Nanobody swaps against the ribonuclease VapC

The site on VapC, a ribonuclease from an Acidimicrobiia bacterium, is a mostly helical surface where nonpolar side chains lie among charged and polar ones. A binder has to cover the greasy parts without leaving the neighbouring polar groups short of partners. All structures and effects described here come from computation, not experiment.

Target sequence: MILADTSAWMEYDRGTDSPAHRKLVELIAEGGQNVAVTEPVLMEVLGGANDDQNHQRLYNLLTSLSWLAMNPAADFEGAARINRVCRTSGVAAPGYIVCMIANIAMRTESEILTADQDFHRVAELFPLKFAAMP

Starting nanobody: QVQLVESGGGSVQAGGSLRLSCAASGSISSILVMGWYRQAPGKQRELVAAIVDNGSTKYADFVKGRFTISRDNAKNTVYLQMNSLKPEDTAVYYCKAHVSLEGRIPGGDDYWGQGTQVTVSS

A model of the two together, with the target as the first chain:
Amino acid sequence: MILADTSAWMEYDRGTDSPAHRKLVELIAEGGQNVAVTEPVLMEVLGGANDDQNHQRLYNLLTSLSWLAMNPAADFEGAARINRVCRTSGVAAPGYIVCMIANIAMRTESEILTADQDFHRVAELFPLKFAAMP
Amino acid sequence: QVQLVESGGGSVQAGGSLRLSCAASGSISSILVMGWYRQAPGKQRELVAAIVDNGSTKYADFVKGRFTISRDNAKNTVYLQMNSLKPEDTAVYYCKAHVSLEGRIPGGDDYWGQGTQVTVSS
């Protein structure tokens, strides 16, 4: 399963022709069953909407795909651990939402599709895997 | 509810052209992707071409520039222009749409057309 983060969805929505945008087009064109969304990604994407119509459009788009449900007991603690380990190891710690998305991906044995370099900082210290991009 | 109706299939000699149409009807406010699949006798169904909600397209490698997918948003219709047809293109061609369904997560579902036969004679 490929978990696409907020930055990948922003590339797709803006049509930037970046590797993340092209990879999402491929996954969706193949049926969309191998790309997933999770609650923190949905929240961040919807938070970027300019009005209620755009919010509803993005909601429908993202909720139509595969879903990797957040587990509050595991993912809040896991995000805190990732942030602390990065901070105390001399790696610039990513924000808690990036840490949570990374924890969800590792817990669900999924690969991250992202345009955000913050995930690569997590991968220096944790077994986070990345989707191949064109 | 979404219904997909294919048309435009038929018989043609090798090197000929056909244009397939798929009209979607029903509660269609959010279609993420529409595409064409084909299934030859004794083979698995395979992707031919797809067009996503942002207008980007994807083609199977065997298409090699011979087919073009397009969409008319005003008619909720997708087309497959098939040129330079070969006998190995003989198959039943199916339209597929992935649509958003109101009020649930995950809220997407797949709809298929009935299929239209394409036969290419040598």

Numbering runs sequentially along each chain rather than by an antibody scheme. Each mutant is built on the incumbent, the best design so far, and compared with it.

Mutant 1. Consider L32W + K58D + S100D. Relative to the starting nanobody, predicted affinity is sharply lowered, and no reliable pose emerges. In the starting design, Leu32 (CDR1) rests on target Ile28, Leu61 and Leu65, Lys58 (CDR2) forms a salt bridge with target Glu30, and Ser100 (CDR3) hydrogen-bonds to the backbone of target Asn60. An aspartate facing Glu30 may be repelled and tryptophan may be too bulky, but the effects cannot be separated.

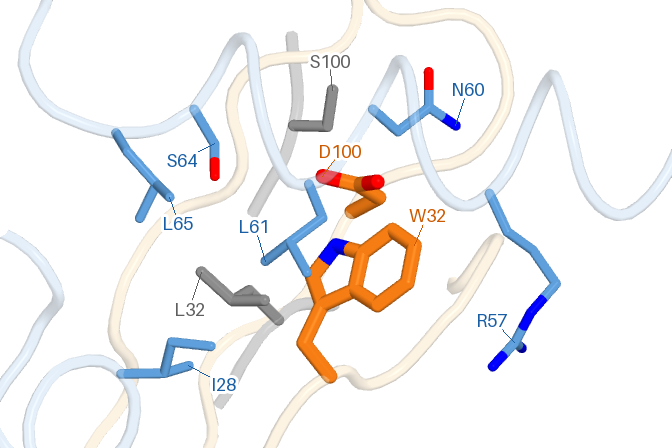
L32W and S100D near target Ile28, Asn60, Leu61 and Leu65, with old side chains gray, new ones orange and target residues blue. Here and below, any dashes link polar atoms that lie close in one sampled model; the text follows the consensus of the predictions, so the two can differ.

Mutant 2. The S30R variant shows greatly reduced predicted binding. Binder Ser30, in CDR1, only grazes target Asn60, and with arginine there the complex cannot be placed confidently. So faint a contact does not explain the loss, although the nearby positive charge of target Arg57 might contribute in this background.

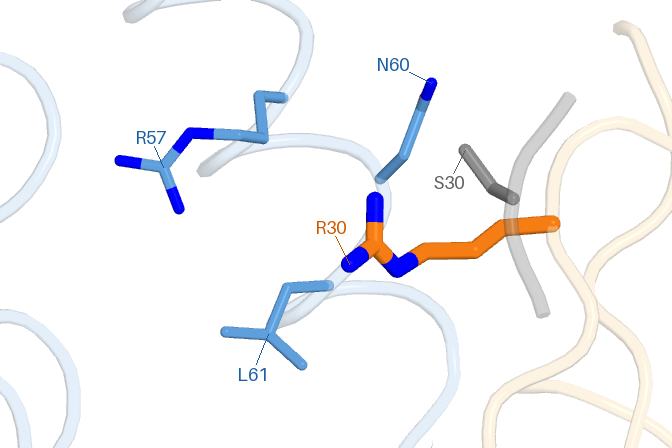
S30R beside target Arg57, Asn60 and Leu61.

Mutant 3. The L32F + H98W variant is expected to gain affinity, and it becomes the incumbent. In CDR3, His98 hydrogen-bonds to the backbone of target Ser64, whereas Trp98 spreads across target Gly31, Gly32, Ser64 and Leu65. Glycines leave the backbone exposed, which plausibly suits a broad, flat ring. Binder Phe32 keeps target Leu61 but trades Ile28 and Leu65 for Asn60 and Ser64. This comparison alone cannot credit either swap.

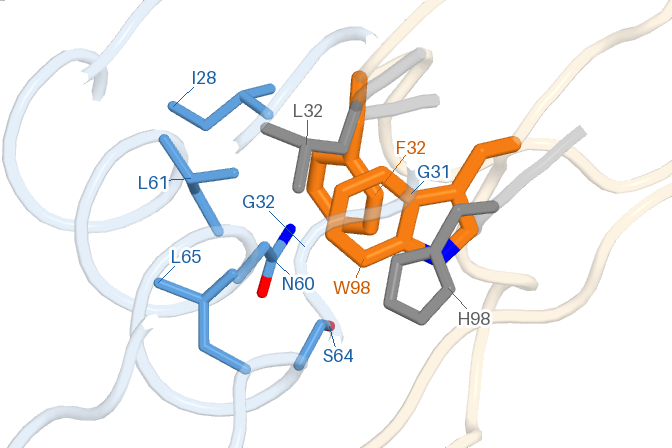
H98W and L32F with target Gly31, Gly32, Leu61, Ser64 and Leu65.

Mutant 4. In CDR2, A50F + S56L is predicted to weaken binding severely. The incumbent's Ala50 just reaches target Ala29, while its Ser56 hydrogen-bonds to target His21 and lies against Val25. The mutant has no dependable pose. Leucine cannot supply the hydroxyl's bond, and both larger side chains may crowd the helix.

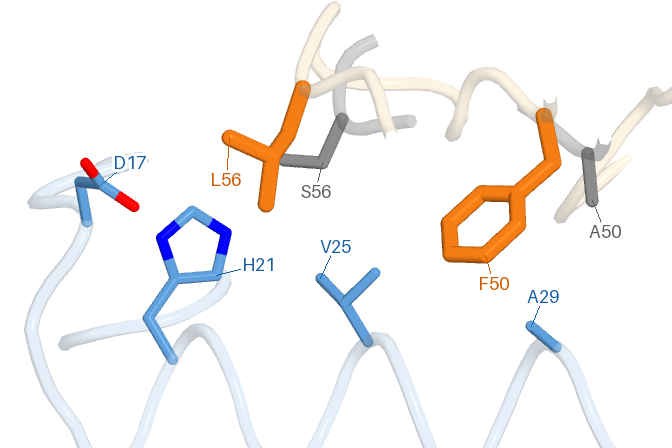
S56L and A50F near target His21, Val25 and Ala29.

Mutant 5. Consider S30R + K58Y + I105T. Predicted affinity is raised, and all three swaps are carried forward. Binder Tyr58 gives up the lysine's salt bridge to target Glu30 and lies on Glu26 and Ala29, while framework Leu47 gains contact with target Ala29 and Glu30. An aromatic face may cover this helix better than a flexible charged chain. Binder Arg30 exchanges a hydrogen bond to target Asn60 for packing against Arg57. In CDR3, Thr105 loses the isoleucine's contact with target Tyr59 and only brushes Asn60. No swap is isolated, but S30R, damaging alone in mutant 2, is tolerated in this setting.

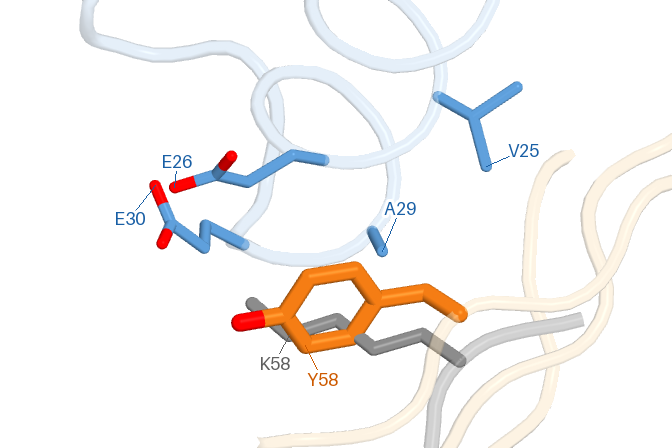
K58Y beside target Val25, Glu26, Ala29 and Glu30.

Mutant 6. The D53G + S56H variant shows far weaker modelled binding and no trustworthy pose. Both swaps remove CDR2 side chains that make hydrogen bonds, Asp53 to target Tyr12 and Ser56 to target His21. Glycine has no side chain to accept a bond, and histidine, though polar, may not fit where serine does.

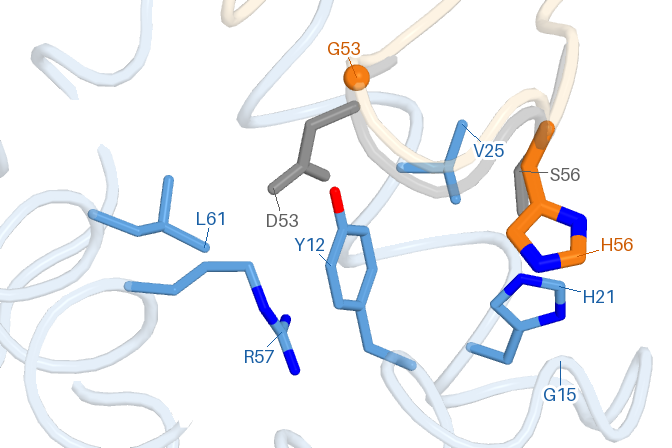
S56H and D53G near target Tyr12, His21 and Val25.

Mutant 7. The N54A + S56M + Y58K variant is expected to lose much of its affinity. In the incumbent's CDR2, Asn54 rests on target Tyr12 and hydrogen-bonds to its backbone, Ser56 bonds to target His21, and Tyr58 covers target Glu26 and Ala29. No confident model results. Alanine and methionine cannot replace the two hydrogen bonds, and restoring the original lysine does not make up for them.

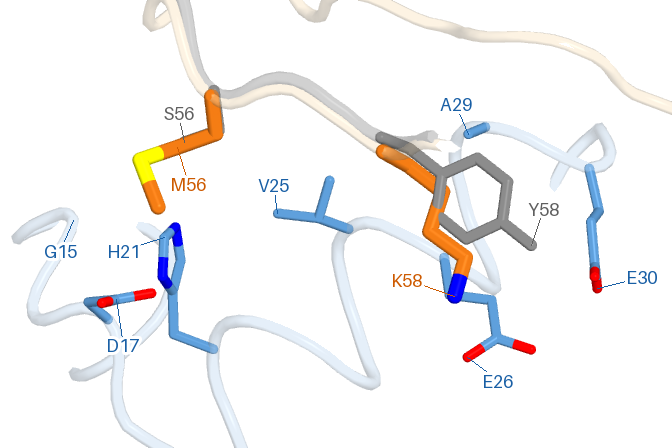
Y58K and S56M, laid onto the earlier design's pose, near target His21, Val25, Glu26, Ala29 and Glu30.

Mutant 8. Also in CDR2, S56R + Y58F is computed to weaken binding greatly, leaving the pose uncertain. Phenylalanine keeps the ring that lies on target Glu26 and Ala29, so suspicion falls more on the long arginine, which replaces a small hydroxyl beside target His21 and Val25. A role for the tyrosine's hydroxyl cannot be excluded.

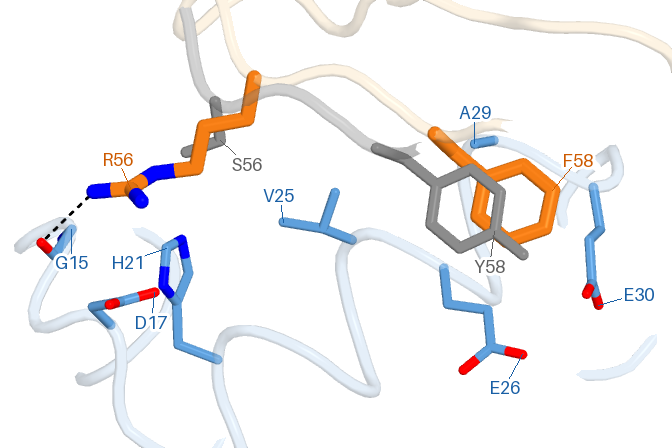
S56R and Y58F near target His21, Val25, Glu26 and Ala29.

Mutant 9. Consider D53Y + Y58N + G108Y. Predicted affinity falls steeply, and the binder finds no reliable placement. The swaps remove the carboxylate that bonds to target Tyr12 and the ring that covers target Glu26 and Ala29. They also add bulk at a CDR3 glycine that only skims target Ser64. Any of these could be responsible.

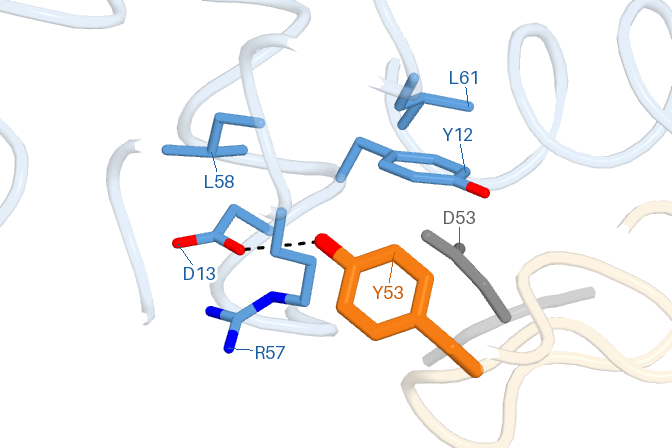
D53Y near target Tyr12, Asp13, Arg57 and Leu61.

Mutant 10. The V33L variant shows much poorer predicted binding. Leu33, in CDR1, touches the same target residues as valine, Ile28 and Ala29. However, binder Val52 loses contact with both, and binder Phe32 leaves target Ser64. New hydrogen bonds from binder Tyr37 and Gly108 do not compensate. The longer side chain probably displaces its neighbours from a closely fitted patch.

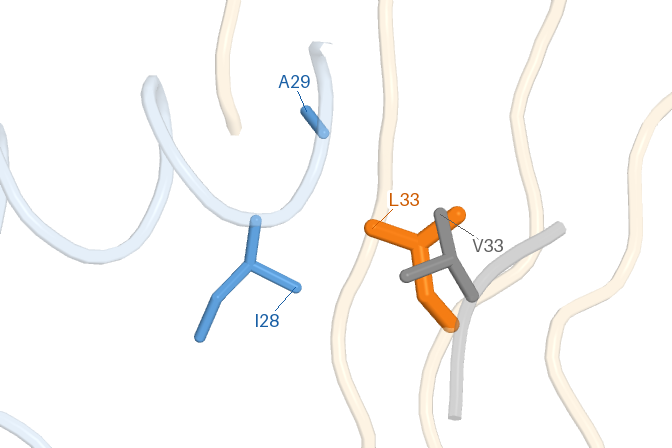
V33L against target Ile28 and Ala29.

Mutant 11. The F32M + V33I + P106S variant is expected to lose affinity heavily and has no settled pose. The incumbent's Phe32 contacts target Asn60, Leu61 and Ser64, its Val33 contacts Ile28 and Ala29, and its Pro106 contacts Thr63. Enlarging Val33 may cause crowding, as inferred for mutant 10, and removing proline may loosen CDR3. The methionine's part is unknown.

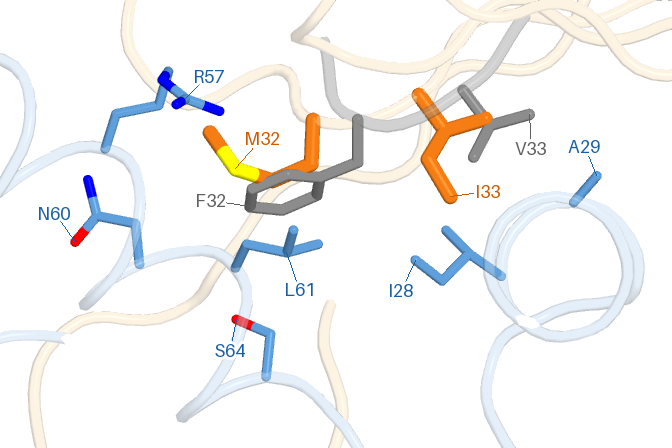
F32M and V33I near target Ile28, Ala29, Asn60, Leu61 and Ser64.

Mutant 12. Within CDR2, D53Y + N54A + S56G is predicted to weaken binding drastically. These swaps replace all three side chains that hydrogen-bond to target Tyr12 and His21, and no credible pose remains. Glycine adds no bulk, so crowding at binder position 56 cannot be the cause here, and the lost polar anchors are a likelier one.

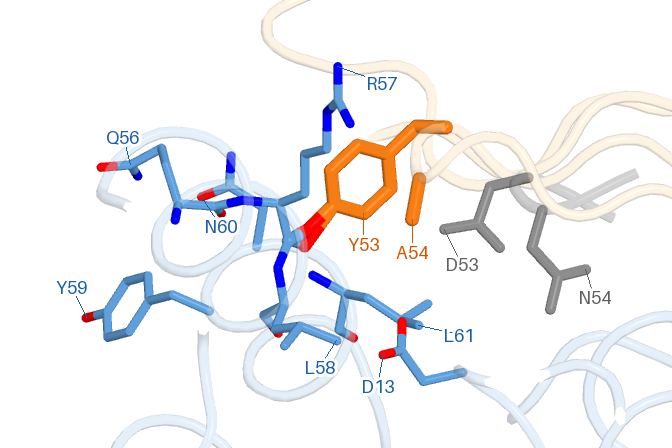
D53Y and N54A near target Asp13, Arg57, Leu58 and Leu61.

Mutant 13. Consider F32L + W98R. Relative to the incumbent, computed affinity is lowered. Binder Leu32 retains only target Leu61 from the phenylalanine's contacts. Binder Arg98 hydrogen-bonds to the backbones of target Gly31 and Ser64, but gives up the tryptophan's packing over these residues and Gly32, Leu61 and Leu65. The new bonds may not repay the lost nonpolar cover.

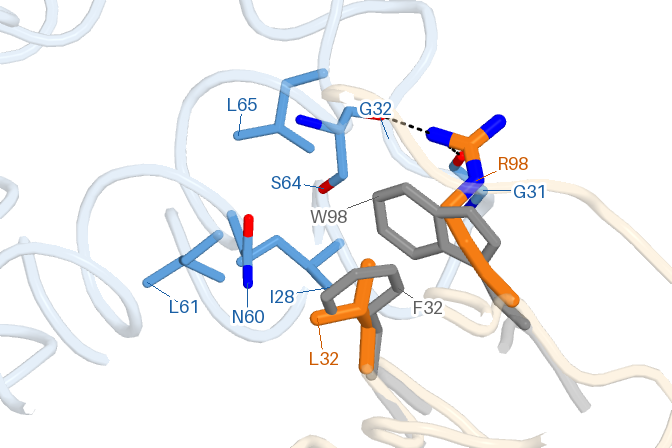
W98R and F32L with target Gly31, Gly32, Leu61, Ser64 and Leu65.

Mutant 14. The F32Y + N54F + G107K variant shows reduced predicted binding. Binder Tyr32 keeps the phenylalanine's contacts. Binder Phe54 touches target Tyr12, Asp13, Arg57 and Leu58 but cannot bond to the Tyr12 backbone as asparagine does. In CDR3, Lys107 has no stable contact, whereas the glycine's backbone bonds to target Ser64. Binder Asp53 gains a salt bridge to target Arg57, while binder Val52 loses target Val25 and Ala29. The losses apparently outweigh the additions.

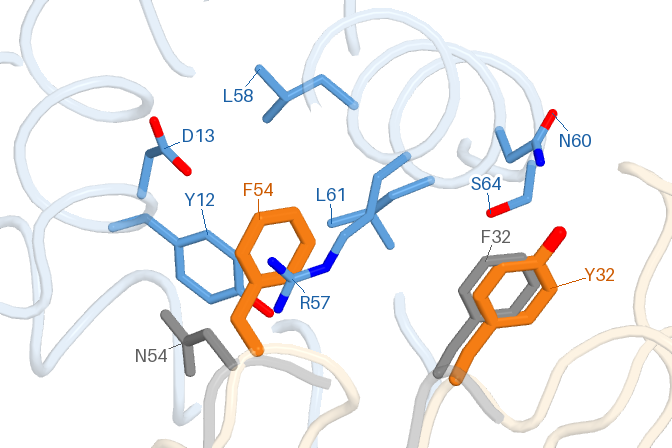
N54F and F32Y near target Tyr12, Asp13, Arg57, Asn60 and Leu61.

Mutant 15. The F32L variant is expected to gain affinity and replaces the incumbent. Binder Leu32 keeps target Asn60 and Leu61 and releases Ser64, which now makes a backbone-to-backbone hydrogen bond with binder Gly107. Binder Arg104 gains contact with target Thr63, although Arg30, Val33 and Pro106 each lose a contact. The smaller side chain may let CDR3 settle better. Mutant 13 differs from this one only by W98R, which assigns its predicted loss to that swap.

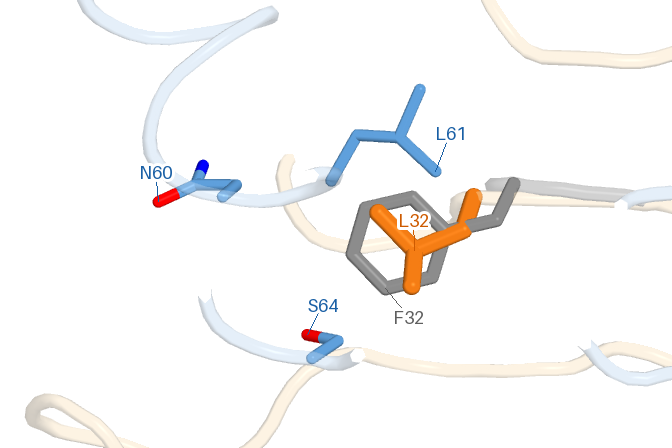
F32L beside target Asn60, Leu61 and Ser64.

Mutant 15 is the best design overall, with a confidently modelled interface and predicted binding far better than that of the start. It carries S30R + K58Y + H98W + I105T, with position 32 back at its original leucine.

Final nanobody: QVQLVESGGGSVQAGGSLRLSCAASGSISRILVMGWYRQAPGKQRELVAAIVDNGSTYYADFVKGRFTISRDNAKNTVYLQMNSLKPEDTAVYYCKAWVSLEGRTPGGDDYWGQGTQVTVSS

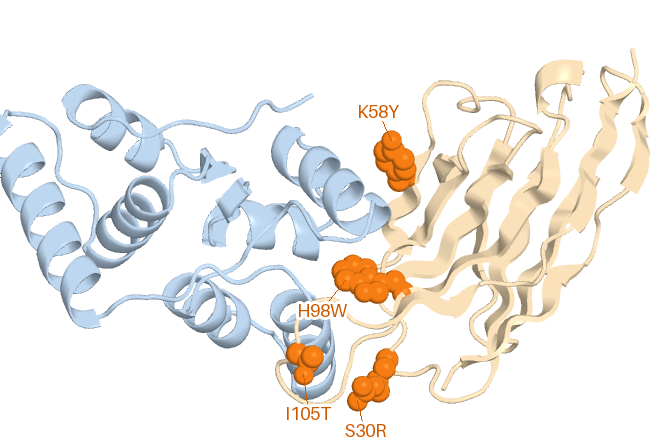
The final complex, with the target pale blue, the binder pale orange and the side chains that differ from the start as orange spheres.

The predictions favor a close nonpolar fit edged by hydrogen bonds. Binder position 98 prefers tryptophan to arginine over target Gly31, Gly32 and Ser64. In the final background, position 32 prefers leucine to phenylalanine against target Asn60 and Leu61. Position 33 favors compact valine at target Ile28, with binder Leu47, Ala50 and Val52 completing the cover around target Ala29. Tyrosine at binder position 58 suits target Glu26 and Ala29, though it is only tested alongside other swaps.

The models also favor keeping binder Asp53 and Asn54 bonded to target Tyr12, Ser56 bonded to target His21, and Gly107 against the backbone of target Ser64. Every mutant that changes one of these fares worse, although each carries several swaps. The changes to avoid are extra bulk beside target Ile28 and Ala29, loss of the CDR2 hydrogen bonds, and trading the tryptophan's broad face for a charged chain.